Interviewer: How does a small helical binder cover a surface where aromatic and aliphatic side chains lie among charged ones, many of them acidic? That is the problem at this site on Peptidase E from Arcticibacterium luteifluviistationis.

The target sequence is: MILCKHSSKMKIGLRYIYVLMTLGLISFGFAKHDFHTSLTEMKFNPSSNSFEITMRVFTDDFQRAIEESSGKTSVILSDEEFEPFIKKYIRKHFAFVKGKDVKFAHYLGIEAEPDASWIYLELPYSKELESYSILNTVLMELFDDQNNLLNVLKNDARHTLIFAKDSKLQSFPL

The starting minibinder, 66 residues long, is: REFIERIRAENPPERRAMRRFFRLLKENRRKLSPSSREALLELLAYFSSRGDYERAEEFLRRIFSR

Predicted structure:
């Protein structure tokens, strides 16, 4: 069923009408599937001349990733014992690359809540950074259907990238 | 450290909305078909590209509250 409305908002949202119809069918749909996603915001702060980065992951997914990459069991993400393993994991799975040049965001900390964890990073900005590509493979070693959304915000420009196993590397969108 | 402390002290509306959104997703993540996951991802991308996590949460609550 196609919902059609005569408003200016509907001119930009016909694709989203199909999205809403599909989501409505979930109430009558009958398969159980995990949803594997993360959401990262990179917001430029002119006062520090850096991107402030908040990466949001499901806590149980990320806990498993740290356990498997470190060989440790019973990982507690907020415990400082595990910080080196979290830092190493982030550097491996989230980086900025240009040919042989690699830049890494600086790890600042994690807030692990029962449902989601918030990973805080900071990336110094220079104009050269805009010629880099972004590598994002967070949790893709565990889940073939992982999708990592990234929003990059600078001044009034706002760009969204979606990383998946077939699109791990994408141009910086600025 | 200033970045994290600012976020905690301000507790901005989008941070609160995103926390609720992830909680709702976690509680219902096993109820989605493959096609519904694709649609939800496009919805999240659409609203997040506009910074409108509150509207994304509202739609998700409607879907799962039936």
């Amino acid at each position: 069923m196609i919902l059609c409305k005569h408003s200016s908002k509907m001119k930009i949202g016909l694709r989203y009408i199909y999205v809403l119809m599909t989501l409505g069918l979930i109430s009558f749909g009958f398969a159980k599937h995990d949803f594997h996603t993360s959401l990262t915001e990179m917001k430029f702060n002119p006062s520090s001349n850096s991107f402030e980065i908040t990466m949001r992951v499901f806590t149980d997914d990320f806990q498993r990733a740290i356990e498997e990459s470190s060989g440790k069991t019973s990982v507690i993400l907020s415990d400082e014992e595990f910080e080196p393993f979290i830092k190493k994991y982030i550097r491996k799975h989230f980086a900025f690359v240009k040919g042989k040049d690699v830049k890494f965001a600086h790890y600042l900390g994690i807030e692990a809540e029962p449902d989601a964890s918030w990973i805080y990073l900071e990336l110094p900005y220079s104009k050269e950074l805009e010629s880099y590509s972004i590598l994002n493979t967070v949790l893709m070693e565990l889940f073939d259907d992982q999708n990592n959304l990234l929003n990059v915000l600078k001044n009034d420009a706002r760009h969204t990238l979606i990383f998946a196993k077939d699109s791990k590397l994408q141009s910086f969108p600025l | 450290r200033e970045f994290i402390e600012r976020i905690r002290a301000e507790n901005p509306p989008e941070r609160r909305a995103m926390r609720r959104f992830f909680r709702l997703l976690k509680e219902n993540r096993r109820k989605l078909s493959p096609s519904s996951r694709e649609a939800l991802l496009e919805l999240l991308a659409y609203f997040s590209s506009r910074g409108d996590y509150e509207r994304a949460e509202e739609f998700l609550r409607r879907i799962f509250s039936r």

Designer: It has to bury the greasy patches while leaving charged groups either a partner or access to water. Every structure and binding outcome here is computed, and none is measured.

Interviewer: Binder Phe22, in helix 2, rests against target Leu39, Arg56, Phe58 and Ala116. After Phe22→Trp, does predicted binding go down?

Designer: No, it goes up instead, and this becomes the current lead. Tryptophan keeps those partners and adds target Thr37, Ser38 and Val57. The larger ring probably covers these strands more fully.

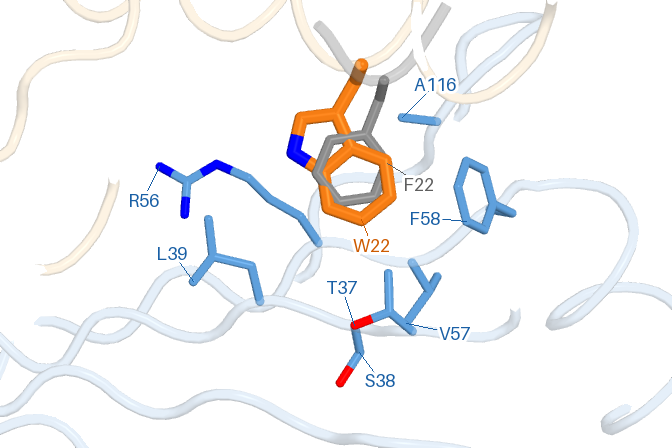
Phe22→Trp beside target Ser38, Leu39, Arg56, Val57 and Phe58, with the old side chain gray, the new one orange and target residues blue. Each close-up shows one of several predicted models, with close polar atoms joined by dashes; the text follows the consensus of the predictions, so the two can differ.

Interviewer: Binder Arg29, in a loop, forms salt bridges with target Asp60 and Asp61, touches Phe35 and Phe58, and hydrogen-bonds to the Phe35 backbone. Binder Asp52, in another loop, has no lasting contact. Does Arg29→Lys with Asp52→Ser improve binding?

Designer: No, predicted binding is far worse, so both are dropped. Lysine keeps the aromatic contacts but loses the salt bridges and the side-chain hydrogen bond, while Ser52 finds no partner. Losing arginine's broad guanidinium group may matter, though the changes aren't separated.

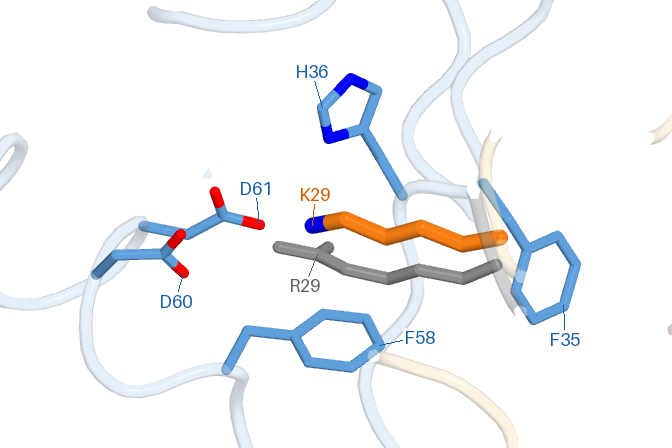
Arg29→Lys near target Phe35, Phe58, Asp60 and Asp61.

Interviewer: In helix 2, binder Arg15 pairs with target Glu111 and hydrogen-bonds to Tyr120. Should I expect Arg15→Leu to boost binding?

Designer: No, expect a decline, so arginine stays. Leucine only grazes target Arg56 and Trp118, apparently giving up polar interactions for very little packing.

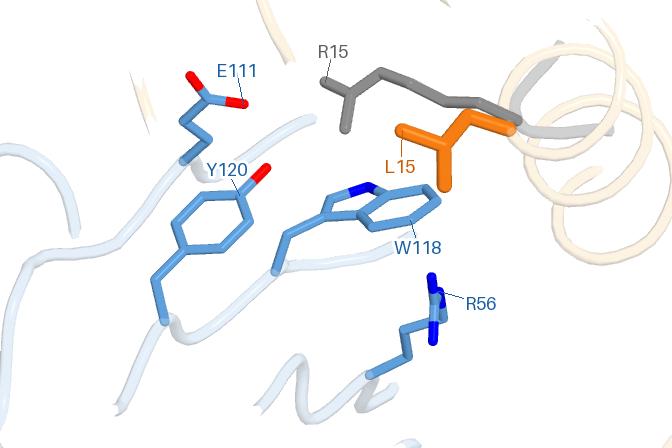
Arg15→Leu with target Arg56, Glu111, Trp118 and Tyr120.

Interviewer: Binder Leu40, in helix 3, lies against target Phe35. Does binding fall after Leu40→Met?

Designer: Yes, it is predicted to fall, and leucine stays. Methionine touches the same ring, so the contacts don't explain it. A longer, more flexible chain may cost more to hold in place.

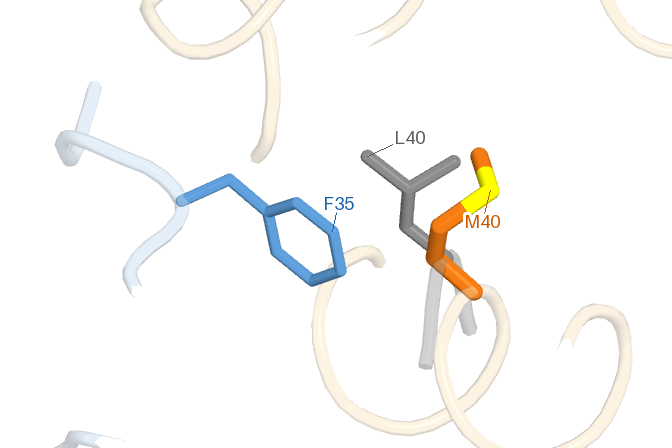
Leu40→Met beside target Phe35.

Interviewer: Binder Lys26, in helix 2, leans on target Phe58 and Asp115. Does Lys26→Ala make it bind better?

Designer: Yes, predicted binding rises greatly, and the current lead takes the change. Alanine keeps both neighbors and adds target Ala116, while binder Ile7 now meets target Tyr120. A small side chain plausibly lets the helix settle more snugly.

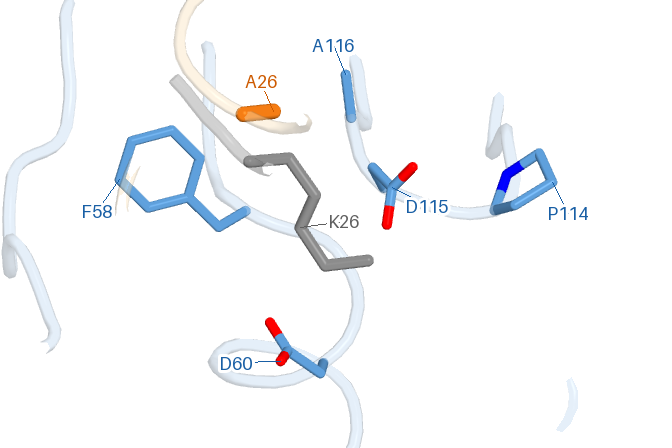
Lys26→Ala among target Phe58, Asp115 and Ala116.

Interviewer: Binder Arg19, in helix 2, pairs with target Glu111 and Glu113 and contacts Trp118 and Tyr120. Binder Arg29 still holds target Asp60, Asp61, Phe58 and the Phe35 backbone. After Arg19→Asn and Arg29→Asn, does binding go down?

Designer: No, it stays about level in the prediction, and neither is kept. Both positions lose their salt bridges, but Asn19 hydrogen-bonds to target Arg56 and Trp118, and Asn29 touches Phe35 and Phe58. The new bonds may offset the losses.

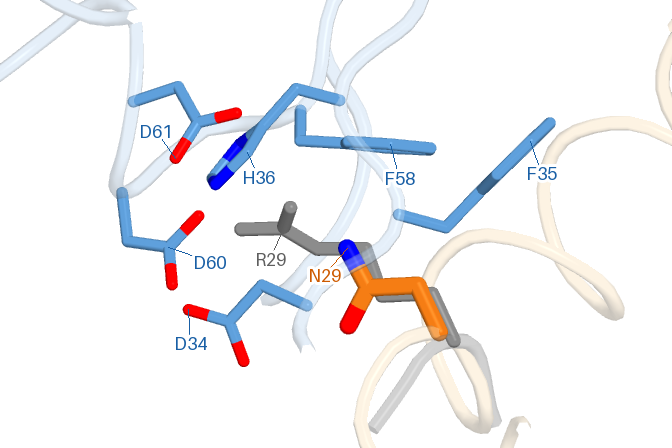
Arg29→Asn near target Phe35, Phe58, Asp60 and Asp61.

Interviewer: Binder Arg6, in helix 1, pairs with target Glu52. Binder Tyr53, in helix 4, touches target Leu39 and hydrogen-bonds to Glu41. Should I expect a boost from Arg6→Asp with Tyr53→Asn?

Designer: No, expect weaker binding, so the current lead stands. Neither shorter residue keeps a stable hold on the target. The lost charge pair, the lost ring or both could be responsible.

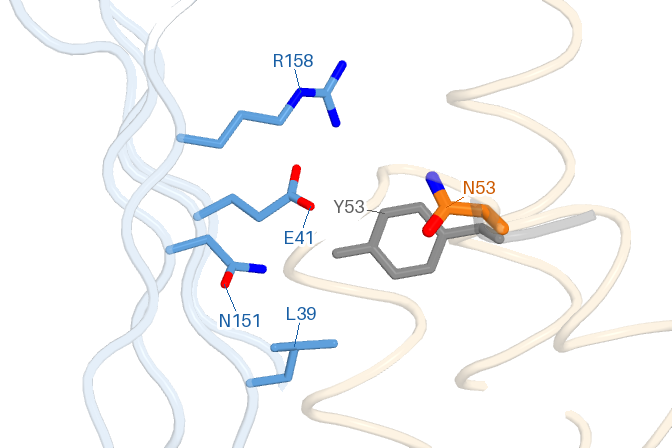
Tyr53→Asn with target Leu39, Glu41, Asn151 and Arg158.

Interviewer: Binder Met18, in helix 2, now touches target Glu41, and the binder's loop residue Lys31 has no regular partner. Do Met18→Glu and Lys31→Arg lower binding?

Designer: No, predicted binding rises instead, and both join the current lead. Glu18 forms a salt bridge with target Arg56, despite sitting near the like-charged Glu41, and Arg31 just brushes target His33. The new charge pair is a plausible cause, but this round doesn't isolate it.

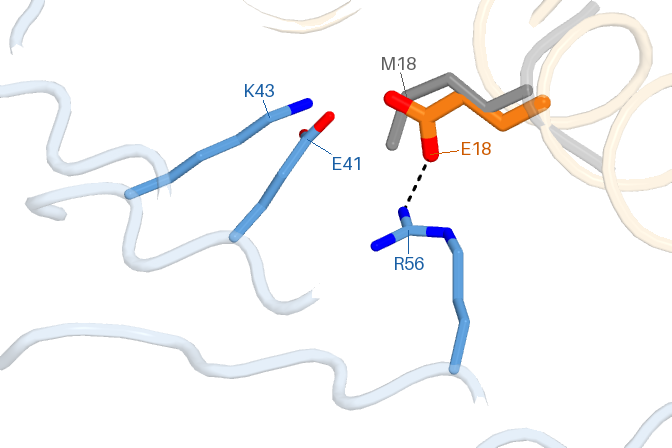
Met18→Glu near target Glu41, Lys43 and Arg56.

Interviewer: Binder Ile7, in helix 1, touches target Tyr120, and binder Glu27, in helix 2, sits against the like-charged target Asp115. Does Ile7→Tyr with Glu27→Arg help?

Designer: No, modelled binding is worse, and both are discarded. Tyr7 adds target Thr54 and Arg27 pairs with Asp115, but binder Arg15 loses its bridge to target Glu111. Attractive local gains may come with a poorer fit elsewhere.

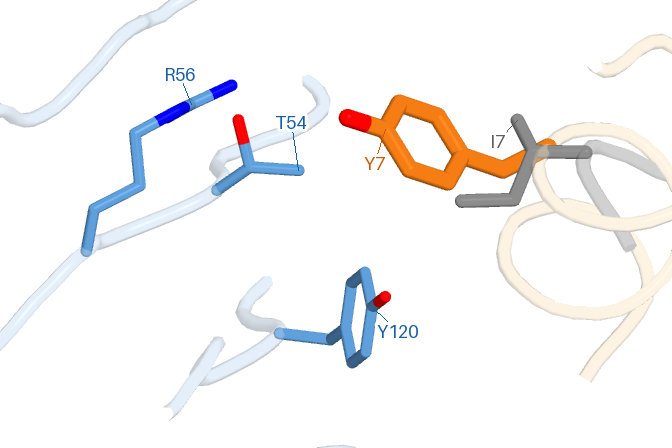
Ile7→Tyr beside target Thr54, Arg56 and Tyr120.

Interviewer: Binder Ala26 nestles against target Phe58, Asp115 and Ala116. Should I expect Ala26→Tyr to strengthen binding?

Designer: No, expect a steep decline, so alanine stays. Tyrosine gains a hydrogen bond to target Asp60 but leaves Ala116, and binder Trp22 loses target Ser38 and Val57. The bulky ring probably pushes that tryptophan out of position, consistent with alanine also outdoing lysine.

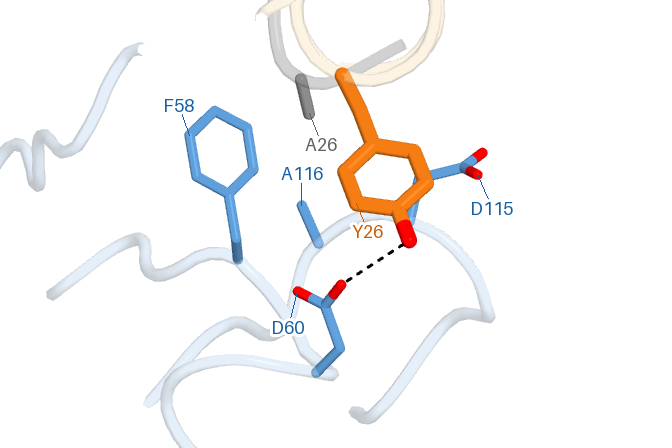
Ala26→Tyr among target Phe58, Asp60, Asp115 and Ala116.

Interviewer: Binder Ser49, in helix 3, hydrogen-bonds through its backbone to target Arg158, and binder Ile7 still meets target Tyr120. After Ile7→Tyr with Ser49→Val, does binding drop?

Designer: Yes, the predicted drop is large, and neither is kept. Val49 lies against target Asn151 and Arg158, and Tyr7 again adds Thr54. However, binder Arg15 loses target Glu111, and binder Trp22 loses target Ser38 and its hydrogen bond to the Val57 backbone. Those indirect losses may outweigh the added packing.

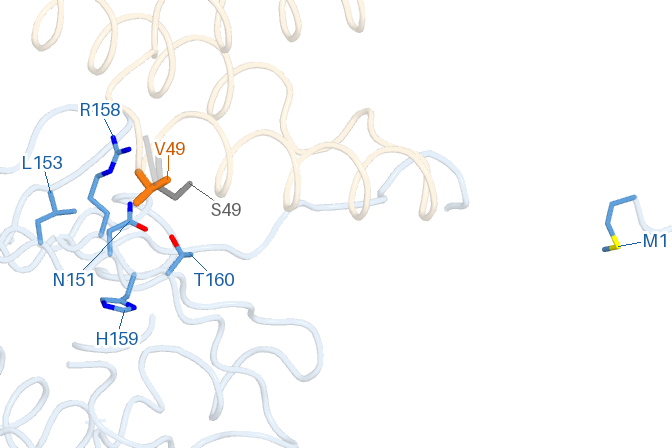
Ser49→Val near target Asn151, Leu153 and Arg158.

Interviewer: Binder Gly51, in the loop after helix 3, only skims target Arg158. Does Gly51→Met give better binding?

Designer: No, it is predicted to bind far worse, so glycine stays. Methionine scarcely reaches target Glu41, and binder Ser48 loses its backbone hydrogen bond to target Asn151. The turn may need backbone angles that glycine adopts most easily.

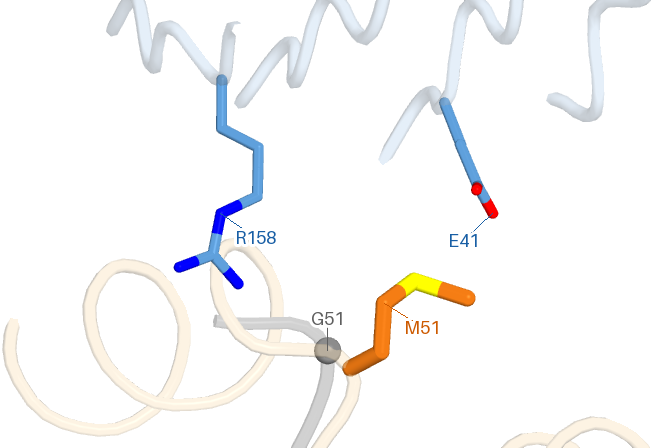
Gly51→Met with target Glu41 and Arg158.

Interviewer: Back to binder Arg29, with its links to target Asp60, Asp61, Phe58 and the Phe35 backbone. Should I expect a gain from Arg29→Met alone?

Designer: No, expect a large loss, and arginine remains. Methionine touches both phenylalanines but makes none of the polar links, and binder Trp22 loses target Val57 and Ala116. Greasy contact alone seems insufficient here. The earlier asparagine may have been cushioned by its companion change.

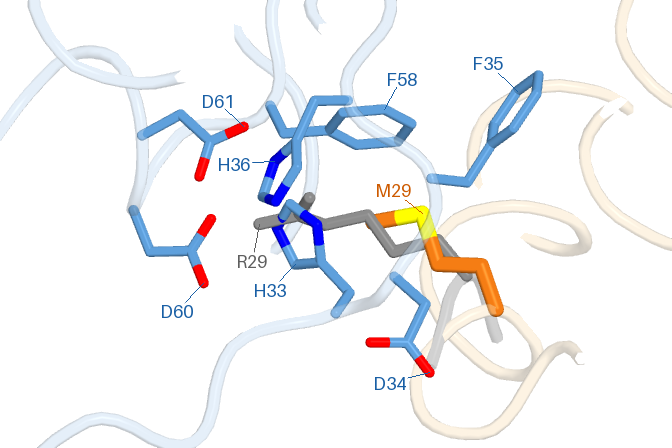
Arg29→Met near target Phe35, Phe58, Asp60 and Asp61.

Interviewer: Binder Leu40 still rests on target Phe35. Does binding go down after Leu40→Ala?

Designer: No, predicted binding stays about level, and the current lead keeps leucine. Even alanine reaches Phe35. Taken with the methionine result, this suggests that extra length earns nothing here.

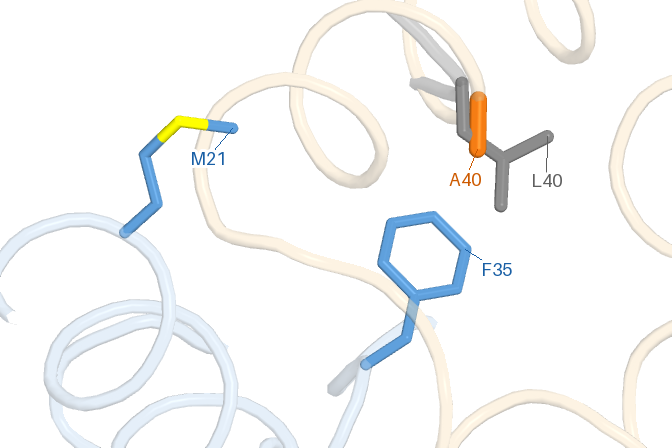
Leu40→Ala with target Met21 and Phe35.

Interviewer: Binder Phe64, in helix 4, has no persistent target contact, while Ile7 sits on target Tyr120. Does Ile7→Tyr with Phe64→Leu improve binding?

Designer: No, computed binding is about the same, and neither is adopted. Tyr7 touches Tyr120, and Leu64 gains no partner. Binder Arg15 again loses its bridge to target Glu111, so that loss alone is unlikely to explain the earlier declines.

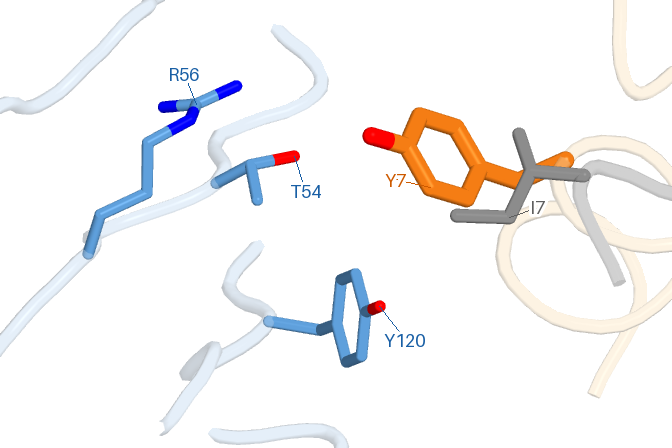
Ile7→Tyr with target Thr54, Arg56 and Tyr120.

Interviewer: In helix 3, binder Leu43 has no stable target contact, and the backbone of Ser49 bonds to target Arg158. Should I expect Leu43→Val with Ser49→Val to boost binding?

Designer: Yes, a boost is predicted, and both are kept. Val49 again meets target Asn151 and Arg158, while Val43 stays off the target. Binder Arg23, Arg31 and Arg37 gain contacts with target Glu113, Asp34 and His33, respectively. Since Ser49→Val fares so differently alongside Ile7→Tyr, its effect probably depends on how the helices settle.

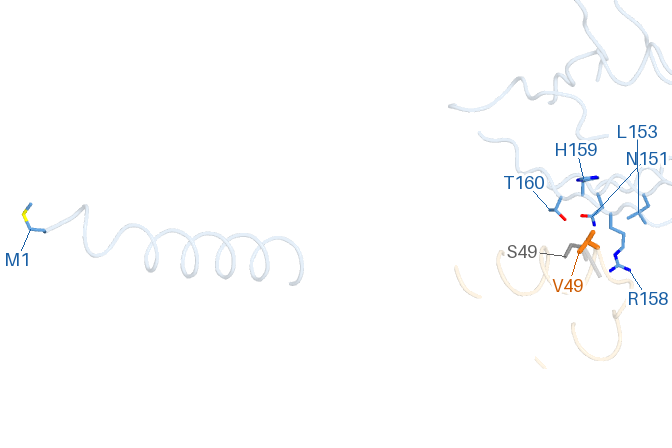
Ser49→Val beside target Asn151, Arg158 and Thr160.

Interviewer: Which design comes out best overall?

Designer: The one carrying Met18→Glu, Phe22→Trp, Lys26→Ala, Lys31→Arg, Leu43→Val and Ser49→Val. It is predicted to bind far better than the starting design, with a confidently modelled interface.

Its sequence is: REFIERIRAENPPERRAERRFWRLLAENRRRLSPSSREALLEVLAYFSVRGDYERAEEFLRRIFSR

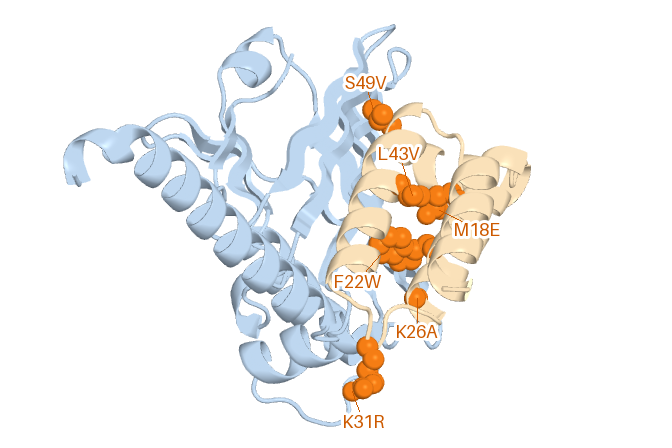
The final complex, with the target pale blue, the binder pale orange and side chains that differ from the start as orange spheres.

Interviewer: So what does this target want from a binder?

Designer: Most clearly, the predictions favor a large ring and a small side chain one helical turn apart: binder Trp22 across target Ser38, Leu39, Arg56, Val57 and Phe58, and binder Ala26 against target Ala116. Around them they favor complementary charges, with binder Arg29 at target Asp60 and Asp61, and binder Arg15 at target Glu111. Binder Leu25, Leu41 and Leu44 cover hydrophobic surface, though no round varies them.

Support for the binder's acidic Glu18, basic Arg6 and Arg31, aromatic Tyr53 and compact Val43 and Val49 comes only from paired changes, so it is less certain. On the binder, the predictions argue against bulk at position 26, methionine in place of Leu40 or Gly51, and trading Arg15 or Arg29 for a purely greasy side chain.